Antibody variants against an integron gene cassette protein

The target is an integron gene cassette protein from Xanthomonadaceae.

Target sequence: MAMEKLSAYEQRAIEAIAASDPQRDVILAQLATGKCASRDYTGVGLYTNLAVDPSAALLDEARWKIEDMPKGHAEHPELPDGAGLILWVKDGYISCLESYTYEGSWPQDESLFRLAT

Starting antibody Fv, numbered sequentially along each chain: VH: EVQLVESGGGLVQPGGSLKLSCAASGFDFSDYEINWVRQAPGKGLEWVARIESPDFDYDTYYADSVKDRFTISRDDSKNTAYLQMNNLKTEDTAVYYCARQPDFVGSGFDYWGQGTLVTVSS VL: QTVVTQEPSLTVSPGGTVTLTCGSSTGAIGSKYPPNWVQQKPGQAPRGLIGSTDYRLSGTPARFSGSLLGGKAALTLSGVQPEDEAEYYCLLDNNTYVVFGGGTKLTVL

Predicted structure:
């Protein structure tokens, strides 16, 4: 299965998560090599499975406690409570961007998401 | 500092050939797509060609006006992209710019070179 | 063949506000392939200005904002400066083909 480019939404979501994370520079360096391995639309969310260059610098997963995992929030005009974002890490690499609505269906127009800075 | 420097422009007769180079520095070249864009004297911008990053198999795309005459390529070990231009026509006279593009959908052409002039005239 | 249409020229006073628009012959400009904006000052190479509809690229001043407006792309300059006198190009990129608009010449008087 061919790898796909990240969407503008996915790119900006990971950048927003990185901006507030203590390992910001490592996340961004991995993201620079990032591509989409697959997407799973759940009706109320999106899982974007990521592939990054295995030679990239590794994240130190021990530096996060469970409640401090890299996460974020996005606003959308169709979502009264916005969307939650979780950036999953596996073996030191960003591995999946999980996006989920708190209420309502996943929007078709992802370009209308507004990410916190 | 991100830089792109075009070279290889010049005067050529119709039917002739030129090869342009775009030397890149200050960033990881293999993470970016490269586009060639041209501007005829007194005219607007016209996209010419794109070459994808290695992550997307170096796939290439061309404007209809140059398809089958121009070939875009890259050598990531030299941080350089190329535009081979064959069977040149007077309407190909332009300043040729290279521009980098991050390899996600809807990214912009964030950095451009200063351009190299190609004049096709008898 | 997709055609991208922009106002040929606009004039604005220093400190004023102006909105440039960009339309597509194939219908509303949409979110799947968001528009981009490029600035070219007289005698200079172009530079990236706005990516992904509204994202300011490196070095783009905050007075520039991008949006979608009534099926068109829009670039709004608020508090225009004399150095903003330039030609502004909109482009659409469907991942395999790029179409530039004809450009808008912005005069600051």

All structures and binding outcomes here are computed predictions, not assay results.

Our model suggests that light-chain Asn95Gln leaves recognition of the target about the same. In CDR-L3, the asparagine hydrogen-bonds to target Lys5 and rests against it, while the longer glutamine only grazes it. That hydrogen bond seems to matter little. The starting design remains the incumbent.

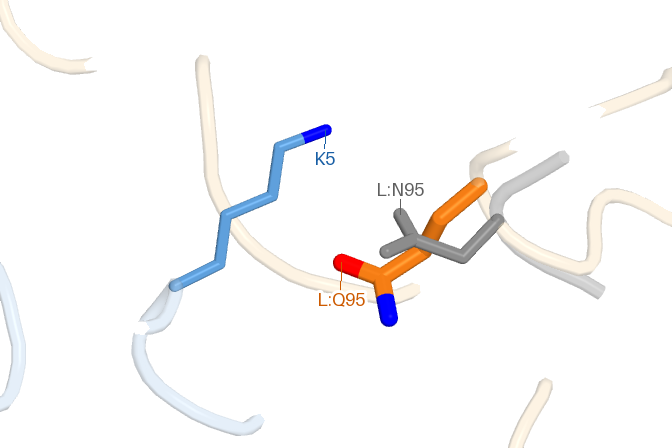
Light-chain Asn95Gln beside target Lys5, with the old side chain gray, the new one orange and the target blue. Each close-up shows one of several predicted models, with close polar atoms joined by dashes; the discussion ignores those that don't recur across predictions.

For the light-chain Ser31Ala/Ser52Asp mutant, predicted affinity declines sharply. Ser31 in CDR-L1 lightly touches target Asp109 and Ser111, and Ser52 in CDR-L2 brushes target Ala8 and Arg12. The mutant cannot be placed reliably on the target, and such faint contacts do not explain the loss.

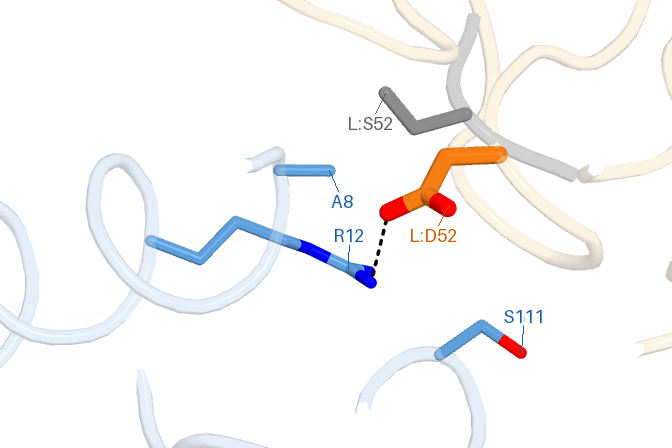
Light-chain Ser52Asp with target Ala8, Arg12 and Ser111.

Heavy-chain Phe104Ile/light-chain Ser31Pro sends predicted binding steeply downward. Phe104, in CDR-H3, lies against target Leu6, Ala8 and Gln11, but the mutant has no dependable pose. Isoleucine may cover that surface poorly, or proline may distort CDR-L1.

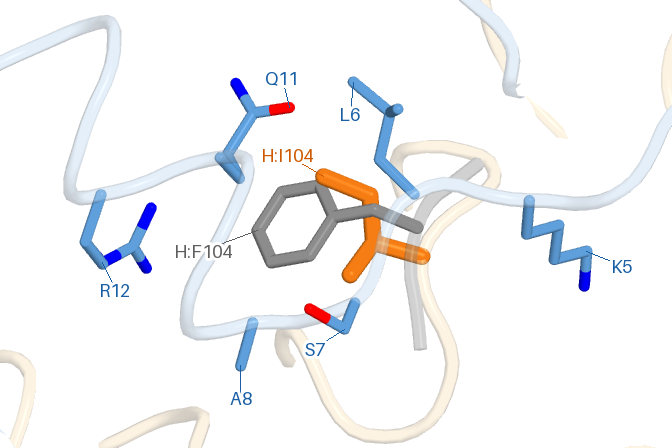
Heavy-chain Phe104Ile laid onto the incumbent's pose, near target Leu6, Ala8 and Gln11.

The model suggests that heavy-chain Glu52Arg/light-chain Tyr55Asn severely hinders recognition. Glu52 in CDR-H2 forms a salt bridge with target Lys5, and Tyr55 in CDR-L2 leans on target Arg12. No convincing complex emerges. Arginine would plausibly repel the lysine, though losing the tyrosine ring could also hurt.

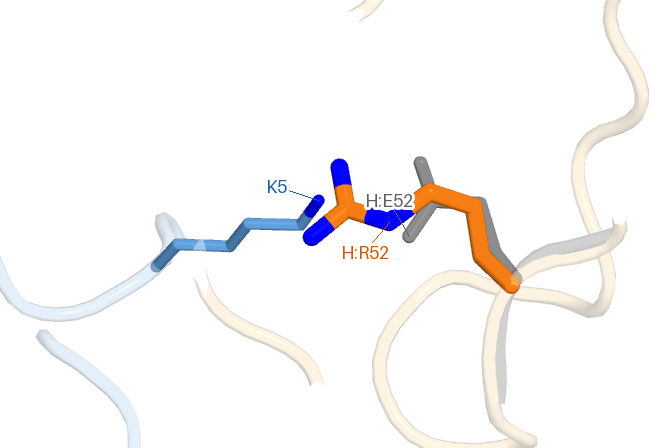
Heavy-chain Glu52Arg laid onto the incumbent's pose, beside target Lys5.

For heavy-chain Asp55Gly/Asp103Tyr, computed affinity falls a long way. Asp55 in CDR-H2 sits against target Lys35 and hydrogen-bonds to it through the antibody backbone, while Asp103 in CDR-H3 skims target Lys5. The mutant's placement is uncertain. Glycine might loosen its loop, or tyrosine might crowd the interface.

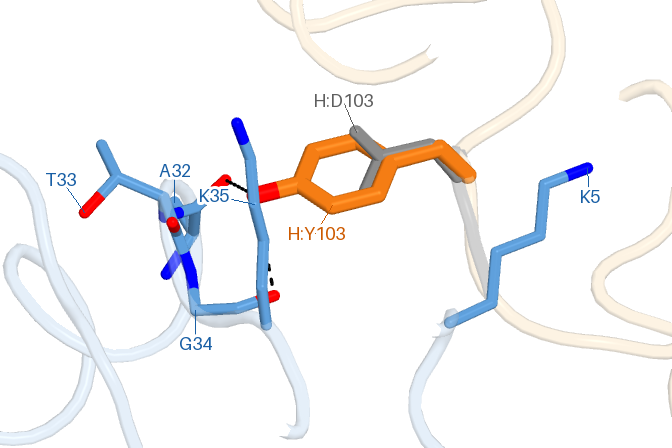
Heavy-chain Asp103Tyr with target Lys5, Thr33 and Lys35.

With heavy-chain Phe104Glu/light-chain Ser52Phe, the predicted direction for binding is sharply down. A charge replaces the ring that covers target Leu6 and Ala8, and a bulky ring replaces a small serine near target Arg12. Either could be why the model finds no reliable fit.

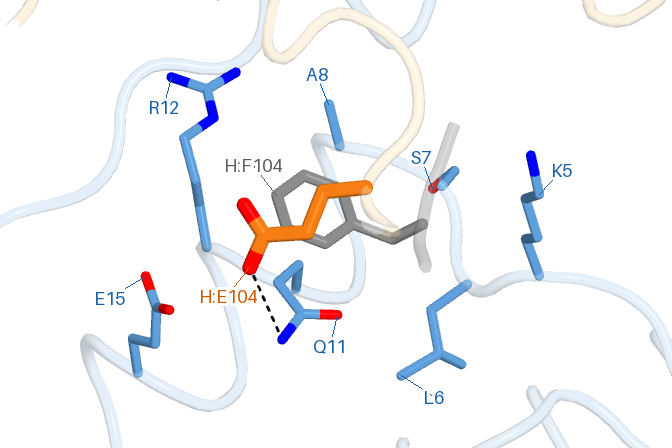
Heavy-chain Phe104Glu with target Leu6, Ala8, Gln11 and Arg12.

Our model indicates that heavy-chain Glu52Tyr/Phe104Ala greatly impairs recognition. The mutations remove both an acid paired with target Lys5 and the ring against target Leu6, Ala8 and Gln11. No trustworthy pose remains, and the two effects cannot be separated.

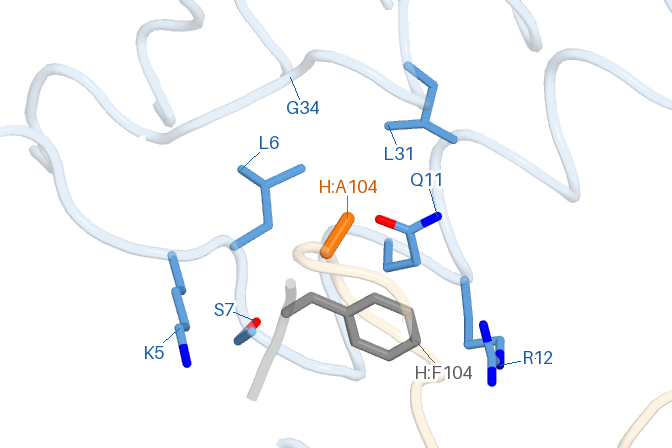
Heavy-chain Phe104Ala laid onto the incumbent's pose, near target Leu6 and Gln11.

For heavy-chain Phe104Thr, predicted affinity drops steeply. Here a single mutation is enough to leave the complex unresolved. Small, polar threonine probably cannot replace the ring's broad contact with target Leu6, Ala8 and Gln11. Losing that ring could likewise account for the earlier double mutants that replace it.

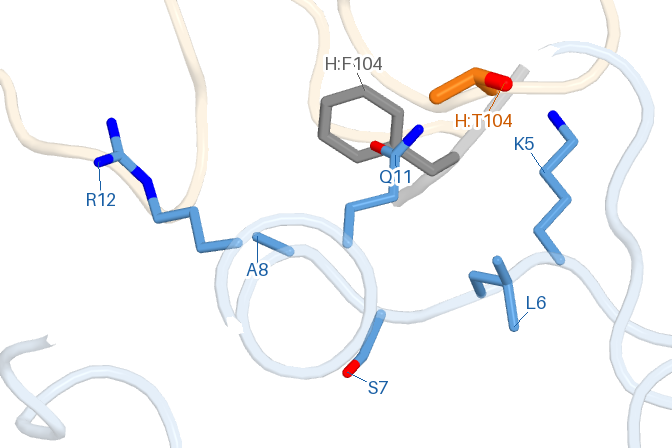
Heavy-chain Phe104Thr with target Leu6, Ala8 and Gln11.

Heavy-chain Val105Thr/light-chain Ser31Gly sends predicted binding strongly upward. In CDR-H3, threonine keeps valine's branched shape and its backbone-to-backbone hydrogen bonds with target Leu6 and Ala8. In CDR-L1, glycine trades serine's glancing contacts for a hydrogen bond from its backbone to target Asp109.

Elsewhere, light-chain Pro34 now nestles against target Ser111 and light-chain Thr53 hydrogen-bonds to it, while heavy-chain Asp55 stops packing against target Lys35. Glycine may let the light chain settle closer, though this pair alone cannot assign credit. The mutant becomes the incumbent.

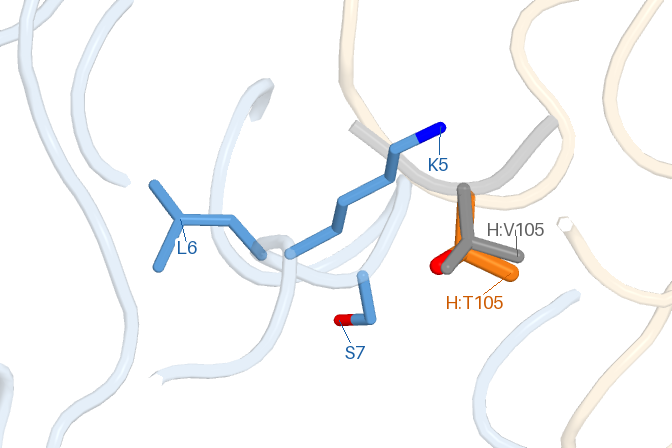
Heavy-chain Val105Thr with target Lys5, Leu6 and Ser7.

The model suggests that light-chain Gly31Ser hinders recognition. The restored serine hydrogen-bonds to target Asp109, presses against it and bonds to the backbone of target Gln108. Heavy-chain Asp55 regains its packing with target Lys35, but light-chain Pro34 loses its own with target Ser111.

Because heavy-chain Thr105 stays, this comparison isolates a benefit from glycine. How the loop sits may matter more than the extra polar contacts. The incumbent keeps its glycine.

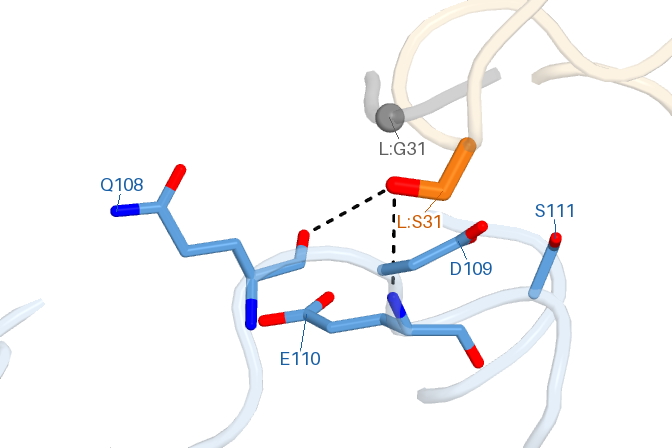
Light-chain Gly31Ser with target Gln108, Asp109 and Ser111.

For heavy-chain Phe104Asp/light-chain Tyr55Thr, modelled affinity declines drastically. Short polar side chains replace the rings that meet target Leu6, Ala8, Gln11 and Arg12, and the antibody has no clear placement. This agrees with the other replacements of heavy-chain Phe104, though the tyrosine's share is unknown.

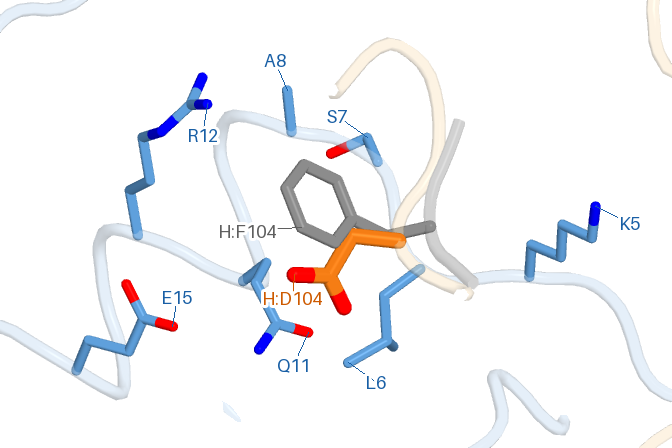
Heavy-chain Phe104Asp laid onto the incumbent's pose, near target Leu6, Ala8 and Gln11.

Heavy-chain Phe56Asp drives predicted binding far downward. This CDR-H2 ring lies across target Glu4, Lys5 and Lys35, and the mutant yields no credible pose. An acid might look attractive near lysines, but the ring probably packs against their hydrocarbon stems. Aspartate offers little such surface and may also repel target Glu4.

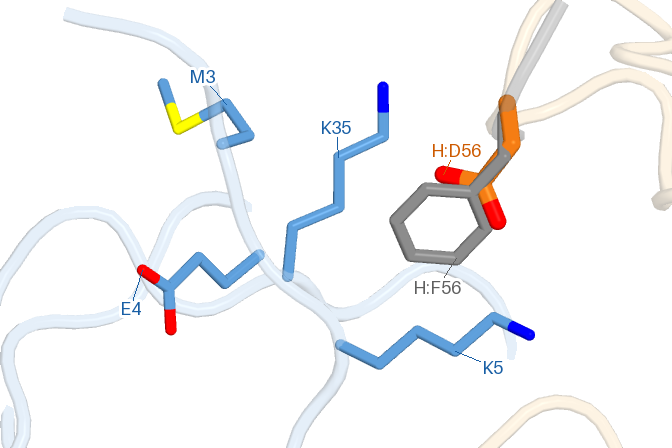
Heavy-chain Phe56Asp laid onto the incumbent's pose, near target Glu4, Lys5 and Lys35.

Our model suggests that heavy-chain Pro54Lys/light-chain Ile29Val enhances recognition. Neither position, in CDR-H2 and CDR-L1 respectively, touches the target consistently before or after, so contacts do not explain the gain. An effect on loop shape is possible. Both mutations pass into the new incumbent.

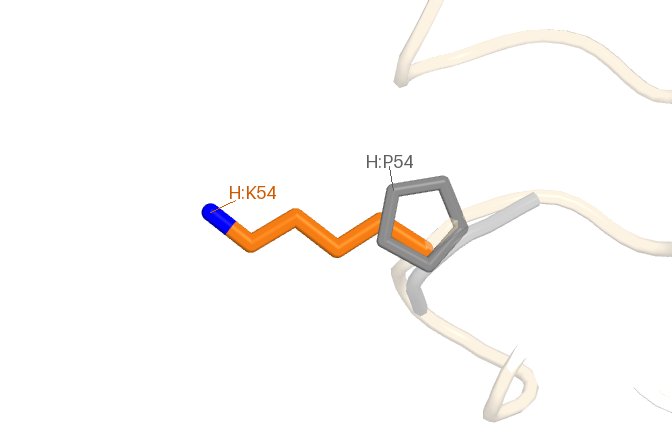
Heavy-chain Pro54Lys, with no target residue close enough to draw.

For light-chain Asn95Glu, predicted affinity declines. In the incumbent, asparagine makes only marginal contact with target Lys5, and glutamate does no more. The new charge may pay a cost for shedding water without gaining a salt bridge, which would fit the earlier tolerance of neutral glutamine. Asparagine stays.

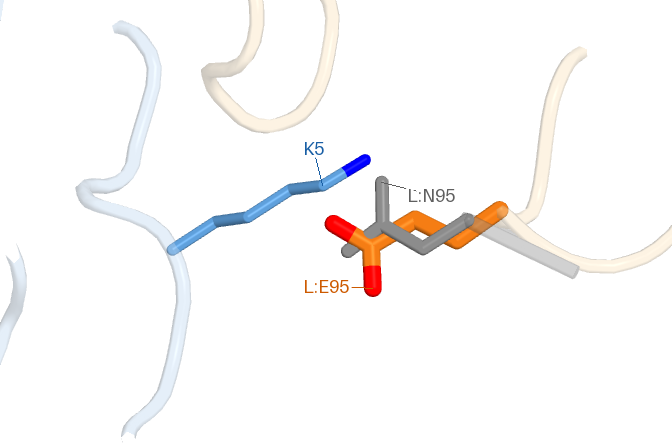
Light-chain Asn95Glu beside target Lys5.

With heavy-chain Asp55Ala, predicted binding moves upward. In the incumbent, aspartate rests against target Thr33 and Lys35. Alanine gives up that packing but keeps the backbone hydrogen bond to Lys35, which needs no acidic side chain. It may avoid partly burying a charge while restraining the loop more than glycine would, although glycine was only tried in a pair. This mutant becomes the incumbent.

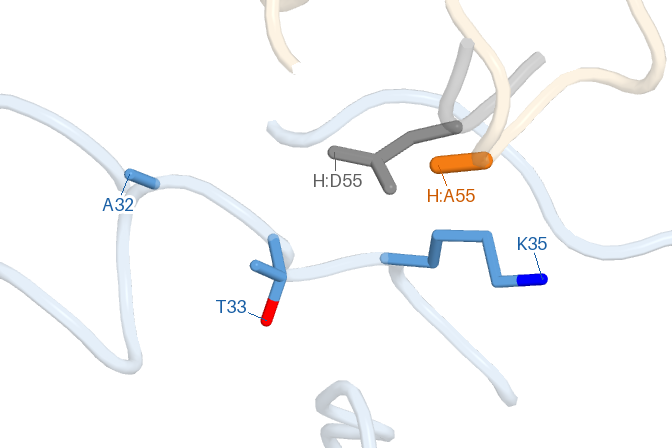
Heavy-chain Asp55Ala with target Ala32, Thr33 and Lys35.

The best design overall combines heavy-chain Pro54Lys/Asp55Ala/Val105Thr with light-chain Ile29Val/Ser31Gly. Its predicted binding is far better than that of the starting antibody, and its interface is modelled with confidence.

Final sequence: VH: EVQLVESGGGLVQPGGSLKLSCAASGFDFSDYEINWVRQAPGKGLEWVARIESKAFDYDTYYADSVKDRFTISRDDSKNTAYLQMNNLKTEDTAVYYCARQPDFTGSGFDYWGQGTLVTVSS VL: QTVVTQEPSLTVSPGGTVTLTCGSSTGAVGGKYPPNWVQQKPGQAPRGLIGSTDYRLSGTPARFSGSLLGGKAALTLSGVQPEDEAEYYCLLDNNTYVVFGGGTKLTVL

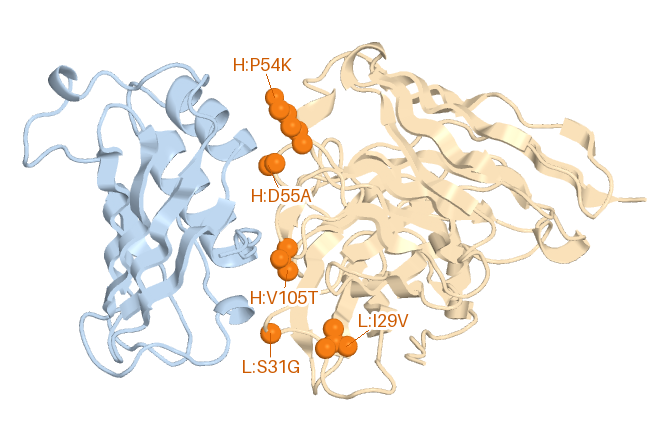
The final complex, with the target pale blue, the antibody pale orange and side chains that differ from the start as orange spheres.

For this target, the predictions favor an interface built on heavy-chain aromatic rings: Phe104 against target Leu6, Ala8 and Gln11, and Phe56 against target Glu4, Lys5 and Lys35. The favored design also keeps heavy-chain Glu33 and Glu52 in salt bridges with target Lys5, despite the like charge of heavy-chain Arg50 nearby, though neither acid is tested alone.

Around that core, the predictions prefer modest side chains where the backbone does the bonding: heavy-chain Ala55 at target Lys35, light-chain Gly31 at target Asp109 and, less certainly, heavy-chain Thr105 along target Leu6 and Ala8. A neutral amide suits light-chain position 95. They disfavor an acid there, serine at light-chain position 31 and, above all, small or charged replacements for either phenylalanine.